Scientist: The target is a nucleotidyltransferase from Campylobacterales, possibly just one domain of it, and the binder is a nanobody.

The target sequence is: MNNQILEKLKQLKPRIKNEGFELIGVFGSFARNEEKPTSDIDILYQIKDTKEYLKKYSGWNSITHIIEIKELLKKELNRNIDFVDKSSLDSIASKYIKKDLIYV

The starting binder is: QVQLQESGGGLVQAGGSLRLSCAASGSTGSVHFMGWYRQAPGKLRELVAAIHIFGGTKYADSVKGRFTISRDNAKNTVYLQMNSLKAEDTAVYYCNAFSLYGGVFNEYWGQGTQVTVSS

A model of the two together, with the target as the first chain:
């Protein structure tokens, strides 16, 4: 995986955590060194306290907020982003992602 | 568990119109957001228009006044009416949806439909 992308993600991690999203790591083609020039960056995140998050960002606001975070990541990395909630994964997907995961 | 199917793309002359459709199927009860992104060759994917289940909308500045998003909640289908099309609107258009259930975000994408605007 390109160390510049990993270093940028590490730099962004505290800012994104202040917004309620904890970056966990990178997976997929970037983590396997199989990325093409058009490849998306697959980023795994979690929300530590979902109930508290949804009190602050409810309905449309929560969706607008996650879109803004994805746009920030896209701009900073100059790549399309797949921004995946750890809690959305079934057990099979989770096993495959953990195999390749590079932690931020 | 949510599938998105786009239709309505194609070739159109500048100044013309197209209407895109995206039908959602599967476990759609928690889909709060549907919208359209587009990606032109050599560019990053950008939000075009989005609609919330209660009718709130958002548009990219480049399409305001020309494009209209609407939603048929009974059919779980969103539409993008594209008028006064320009060459710069040429792109693959992707349907996008967010499901929020139990505080967990799930994001879904369609396969994309090509829109080509010729001069």
């Amino acid at each position: 995986m390109n160390n510049q992308i990993l270093e940028k993600l590490k730099q962004l991690k505290p800012r994104i955590k202040n917004e309620g999203f904890e970056l966990i790591g990178v997976f997929g083609s970037f983590a396997r060194n199989e990325e093409k020039p058009t490849s998306d960056i697959d980023i795994l995140y979690q929300i530590k306290d979902t109930k508290e998050y949804l009190k602050k960002y409810s309905g449309w606001n929560s969706i607008t907020h996650i879109i803004e975070i994805k746009e920030l990541l896209k701009k900073e990395l100059n790549r399309n982003i797949d921004f995946v909630d750890k809690s959305s994964l079934d057990s099979i997907a989770s096993k495959y992602i953990k195999k390749d995961l590079i932690y931020v | 568990q949510v599938q998105l199917q786009e239709s309505g793309g194609g070739l159109v002359q500048a100044g013309g119109s197209l209407r895109l459709s995206c039908a959602a199927s599967g476990s759609t009860g928690s889909v709060h957001f549907m919208g359209w992104y587009r990606q032109a060759p050599g560019k990053l994917r950008e939000l075009v228009a989005a609609i919330h289940i209660f009718g709130g909308t958002k548009y990219a500045d480049s399409v305001k006044g020309r494009f209209t998003i609407s939603r048929d909640n009974a059919k779980n289908t969103v539409y993008l009416q594209m008028n006064s099309l320009k060459a710069e609107d040429t792109a693959v258009y992707y349907c996008n949806a967010f499901s929020l259930y139990g505080g967990v975000f799930n994001e879904y994408w369609g396969q994309g439909t090509q829109v080509t605007v010729s001069s």

Where does it sit?

Colleague: On a largely helical surface that includes the target's Trp60, Ile63, Ile66 and Lys70, and on neighboring strands and loops around Asn80 and Asp85. Numbering runs sequentially along each chain, with no antibody scheme. All structures and outcomes here are computed, not measured.

Scientist: The binder's Glu107, in CDR3, forms a salt bridge with the target's Lys70. Is the mutation E107Y bad news for binding?

Colleague: Yes, very bad news in the prediction. The candidate has no reliable pose, probably because tyrosine cannot supply the negative charge that pairs with lysine.

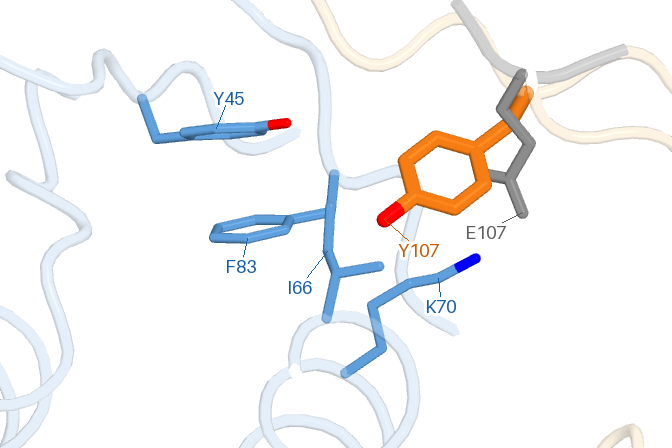
E107Y laid onto the parent's pose near Tyr45, Ile66, Lys70 and Phe83, with the old side chain gray, the new one orange and target residues blue. Dashes in these pictures mark polar contacts in a single prediction; only those that persist from model to model count as bonds in the text.

Scientist: Leu100, also in CDR3, grazes the target's Leu54 and Ser62. What's the likely effect of L100F?

Colleague: Likely a gain in binding. Phenylalanine rests against both residues and reaches the target's Tyr53, so the larger ring seems to fill space that leucine leaves open. This becomes the parent sequence, the best so far, which we build on and compare against.

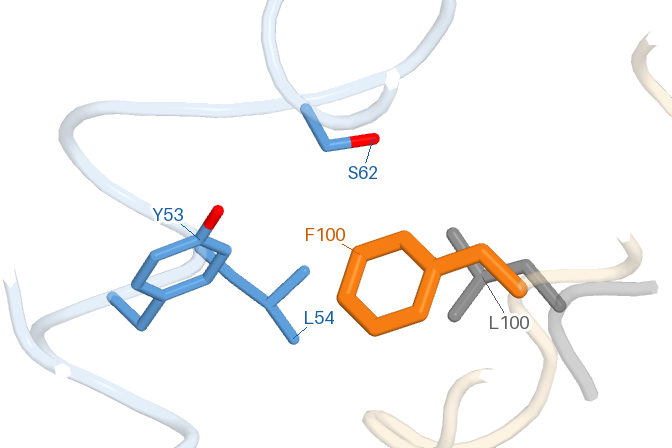
L100F beside the target's Tyr53, Leu54 and Ser62.

Scientist: Phe105 in CDR3 lies against the target's Phe21, Ile47, Tyr53, Ser62, Ile63 and Ile66, with a backbone hydrogen bond to Asp85. Does F105Y improve, impair or maintain binding?

Colleague: It likely impairs it. Tyrosine keeps only Ile63 and Ile66, and the hydrogen bond goes. Its hydroxyl may be hard to accommodate in this mostly nonpolar pocket, so Phe105 stays.

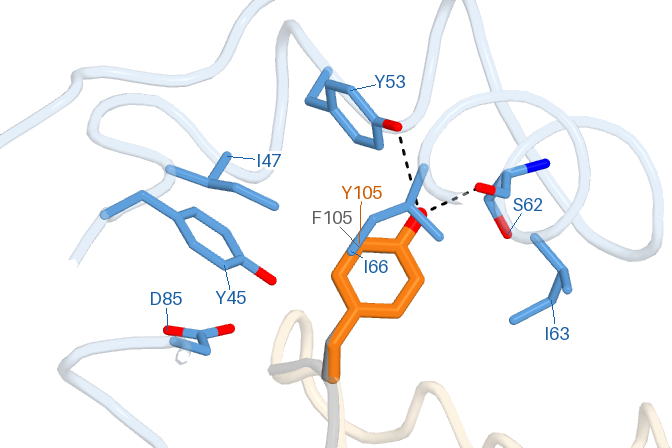
F105Y among target residues including Ile47, Ile63, Ile66 and Asp85.

Scientist: Back to Glu107 and its salt bridge with the target's Lys70. Would you sort E107T as stronger, weaker or unchanged?

Colleague: A much weaker binder, as predicted, with no dependable pose. A small polar residue fares as poorly as a large aromatic one, which points to the missing charge. We keep glutamate.

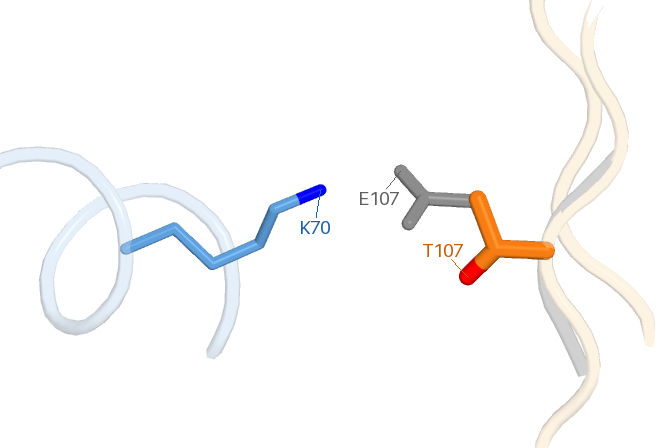
E107T laid onto the parent's pose beside the target's Lys70.

Scientist: Thr57 in CDR2 just brushes the target's Trp60, and Val104 in CDR3 sits against its Ser87 and Ser88. Is T57V/V104Q bad news?

Colleague: Yes, the predicted loss is large, and the binder finds no convincing placement. Glutamine might crowd the serines, but with two mutations we cannot assign the blame. Neither is kept.

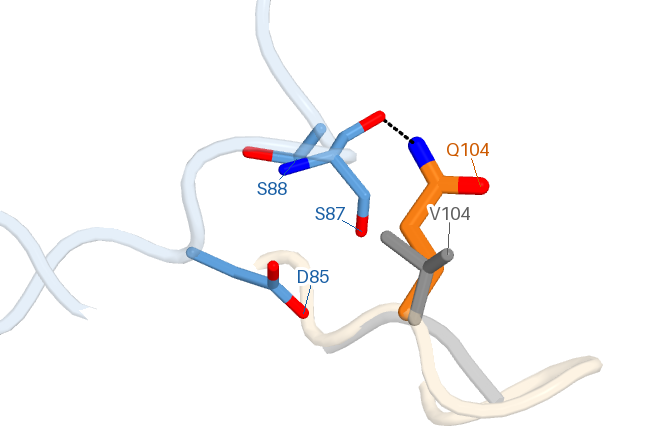
V104Q near the target's Asp85, Ser87 and Ser88.

Scientist: What's the likely effect of V104H alone, replacing the valine against those two serines?

Colleague: Likely a loss in binding. Histidine touches the same serines, so the contacts don't explain it, though its ring may be too bulky here. The parent sequence stands.

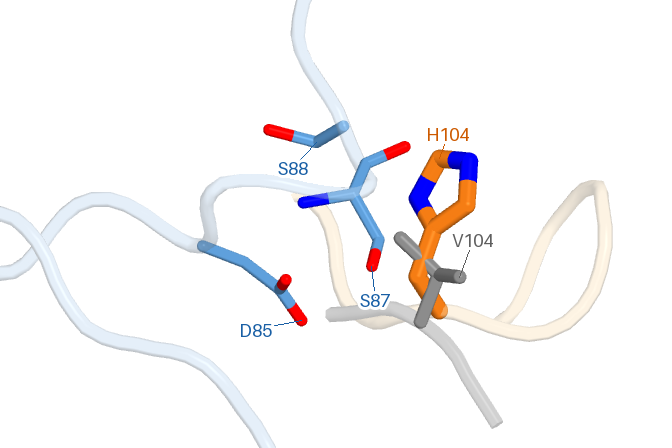
V104H near the target's Asp85, Ser87 and Ser88.

Scientist: Tyr101 in CDR3 has no consistent contact with the target. What's your estimate for Y101S?

Colleague: It likely maintains binding. Serine makes no lasting contact either, suggesting this side chain contributes little to the interface. With nothing gained, tyrosine stays.

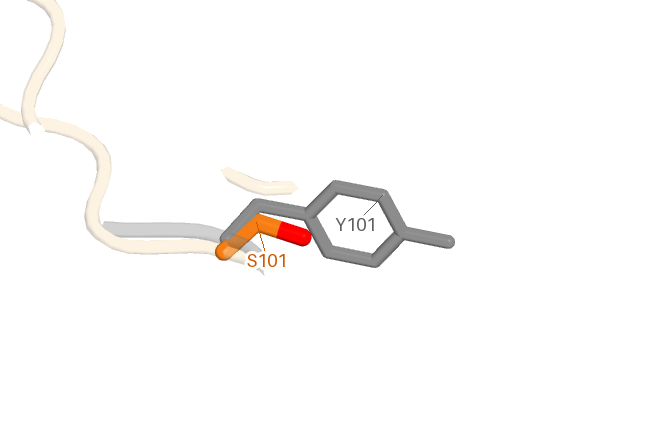
Y101S, with no target residue close enough to be drawn.

Scientist: Take Val104 again, against the target's Ser87 and Ser88. Does V104G give a stronger binder, a weaker one or no change?

Colleague: A stronger one, in the prediction. Glycine only skims the target's Asp85, Ser87 and Ser88, but the binder's Phe98 now reaches Ile67, and its Phe100 reaches Thr50. Less bulk or a more flexible backbone may let CDR3 settle its rings against the helices. This is the new parent sequence.

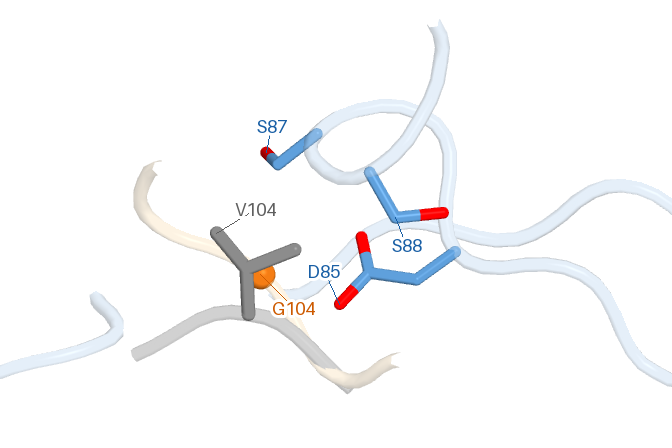
V104G near the target's Asp85, Ser87 and Ser88.

Scientist: Phe33 in CDR1 leans on the target's Ile63 and Ile67, while Asn106 in CDR3 hardly meets its Ser88. Is F33A/N106R bad news?

Colleague: No, it's predicted to be good news. Ala33 contacts Trp60 and Ile63, while Arg106 remains at the fringe of Ser88. The binder's His52 gains Gly59, and Glu107 lies closer along Lys70. Its Phe105 adds a backbone hydrogen bond to Ser88 but loses Tyr53. The binder seems to reseat, though neither mutation can be credited alone. Both join the parent sequence.

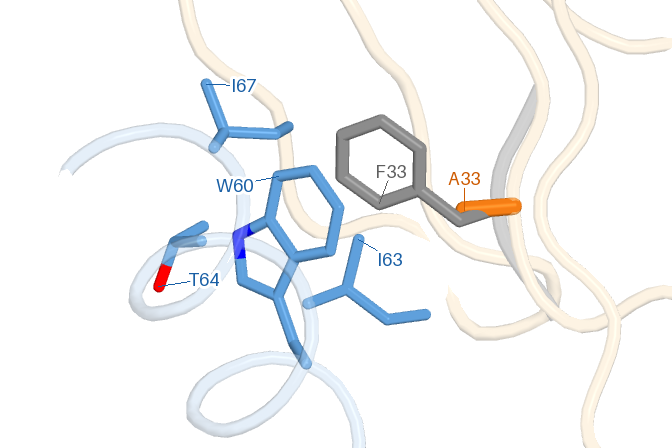
F33A beside the target's Trp60, Ile63, Thr64 and Ile67.

Scientist: Phe105 now nestles among the target's Ile47, Leu54, Ser62 and Ile66, with backbone hydrogen bonds to Asp85 and Ser88. What's the likely effect of F105R?

Colleague: Likely a loss. Arginine adds a salt bridge to Asp85 and keeps that backbone bond, but it retains only Ile66 in the pocket. The binder's Arg106 gains a hydrogen bond to the Ser88 backbone, while Ala33 loses Trp60 and Phe100 loses Thr50. The new polar contacts apparently cannot repay the lost packing, so we drop it.

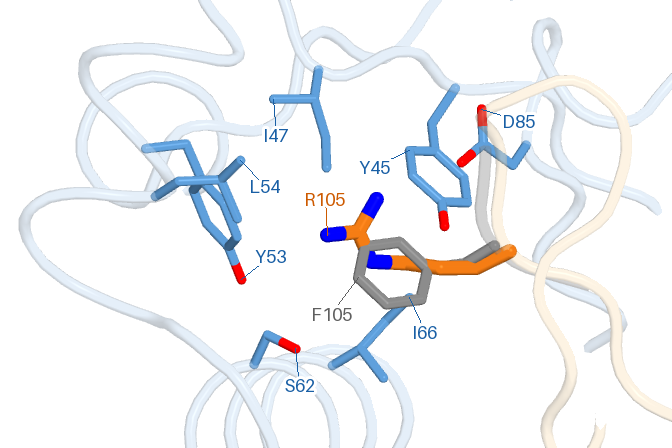
F105R among target residues including Ile47, Leu54, Ile66 and Asp85.

Scientist: His52 in CDR2 rests on the target's Gly59 and Trp60. Does H52I improve, impair or maintain binding?

Colleague: It likely impairs it. Isoleucine holds Trp60 but loses Gly59. A branched, nonpolar side chain may suit this spot less well than a polar one, though that is tentative. Histidine stays.

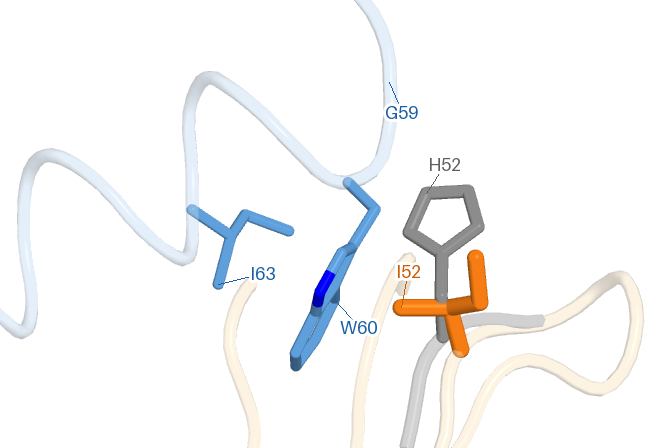
H52I beside the target's Gly59, Trp60 and Ile63.

Scientist: How would you sort F105D, which replaces the ring lying among the target's Ile47, Leu54, Ser62 and Ile66?

Colleague: As a far weaker predicted binder, without a trustworthy pose. Aspartate presumably leaves the pocket unfilled and brings negative charge near the target's Asp85. The parent sequence is unchanged.

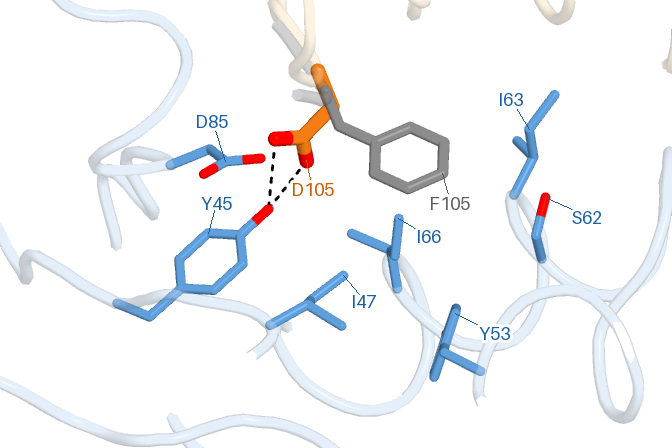
F105D with target residues including Ile47, Ile66 and Asp85.

Scientist: Gly56 in CDR2 makes only glancing contact with the target's Trp60. Is G56N bad news?

Colleague: No, neither good nor bad in the prediction. Asparagine settles against Trp60 while the binder's Ala33 loses it, so the two effects may cancel. It isn't carried forward.

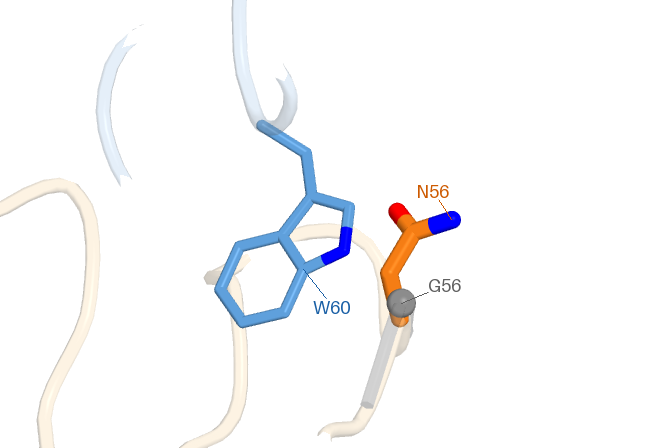
G56N beside the target's Trp60.

Scientist: What's the likely effect of H52D/G56N, changing both the histidine on the target's Gly59 and Trp60 and the glycine at the edge of Trp60?

Colleague: Likely no real change. Both new residues touch Trp60, while position 52 loses Gly59 and Ala33 loses Trp60. Since G56N alone is neutral, aspartate seems tolerated here, and losing Gly59 is unlikely to explain the isoleucine result by itself. We keep the parent sequence.

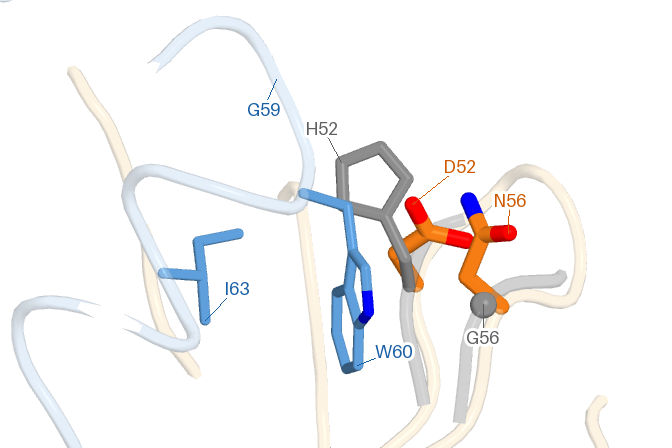
H52D/G56N near the target's Gly59, Trp60 and Ile63.

Scientist: With His52 on the target's Gly59 and Trp60, and Phe105 in the pocket around Ile47 and Ile66, what's your estimate for H52L/F105I?

Colleague: It likely impairs binding severely. Leu52 keeps only Trp60, and Ile105 only Ile66 and the Asp85 backbone bond. The binder's Tyr101 picks up Ser88, but Ala33 loses Trp60, Phe98 loses Ile66 and Phe100 loses Thr50. Isoleucine may fill the pocket poorly despite being nonpolar, although either mutation could contribute. Neither is kept.

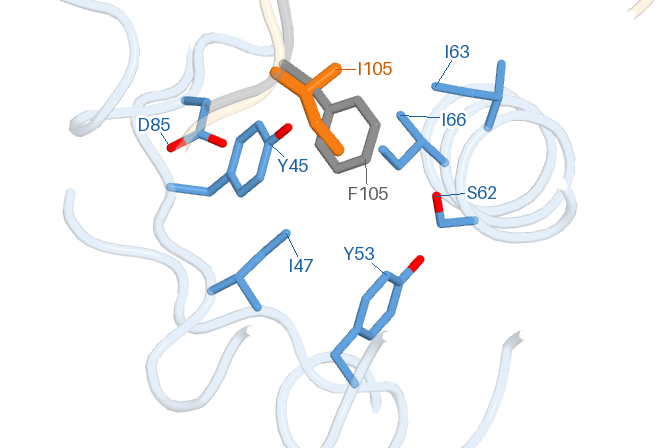
F105I among target residues including Ile47, Ile66 and Asp85.

Scientist: And G56S/F105V, changing the glycine that brushes the target's Trp60 and that same pocket ring: stronger, weaker or unchanged?

Colleague: Predicted to be weaker. Ser56 lies against Trp60, and Val105 keeps both backbone bonds but packs only against Ile66. The binder's Tyr101 and Arg106 gain contacts with Ser88, while Ala33 loses Trp60, His52 loses Gly59 and Phe98 loses Ile66. An underfilled pocket is a plausible cause, though serine's share isn't isolated. The parent sequence stays.

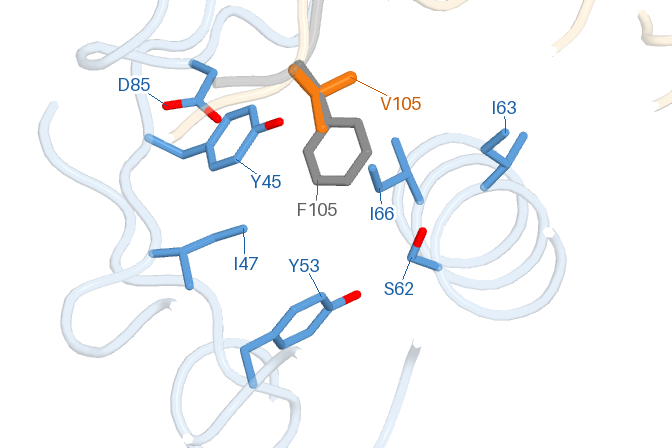
F105V among target residues including Ile47, Ile66 and Asp85.

Scientist: Which design comes out best overall?

Colleague: The one carrying F33A/L100F/V104G/N106R. It is predicted to bind far better than the starting design, with a confidently modeled interface.

Its sequence is: QVQLQESGGGLVQAGGSLRLSCAASGSTGSVHAMGWYRQAPGKLRELVAAIHIFGGTKYADSVKGRFTISRDNAKNTVYLQMNSLKAEDTAVYYCNAFSFYGGGFREYWGQGTQVTVSS

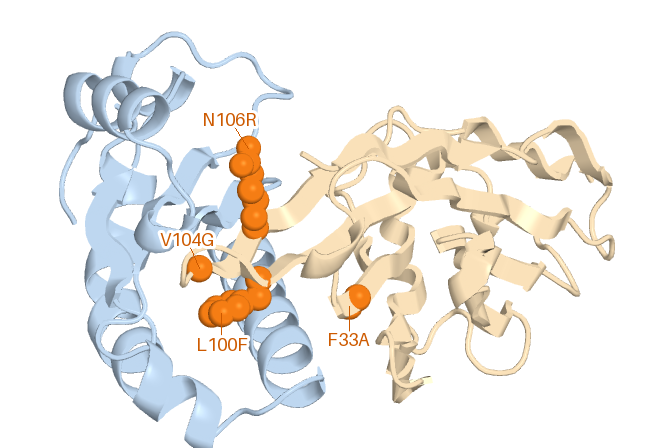
The whole final complex, with the target pale blue, the binder pale orange and the side chains that differ from the start as orange spheres.

Scientist: So what does this target want from a binder?

Colleague: The predictions favor aromatic packing from CDR3. The binder's Phe105 sits among the target's Ile47, Leu54, Ser62 and Ile66, with backbone bonds to Asp85 and Ser88. Phe100 covers Thr50 and Leu54, and Phe98 covers Ile63, Ile66 and Ile67. They also favor glycine at binder position 104 and glutamate at 107, opposite the target's Lys70.

Around the target's Trp60, the binder offers Ala33, His52 and Lys58, with alanine supported only in combination with Arg106. In the framework, Gln39 hydrogen bonds to the target's Asn80, Leu44 rests along Lys74 and the Asn78 to Asn80 loop, and Arg45 pairs with Asp40, though no candidate tests these. Binder positions 56 and 101 appear more forgiving.

The predictions argue against removing the charge at 107, adding bulk at 104, placing isoleucine at 52, or trading Phe105 for something smaller, charged or even just one hydroxyl larger.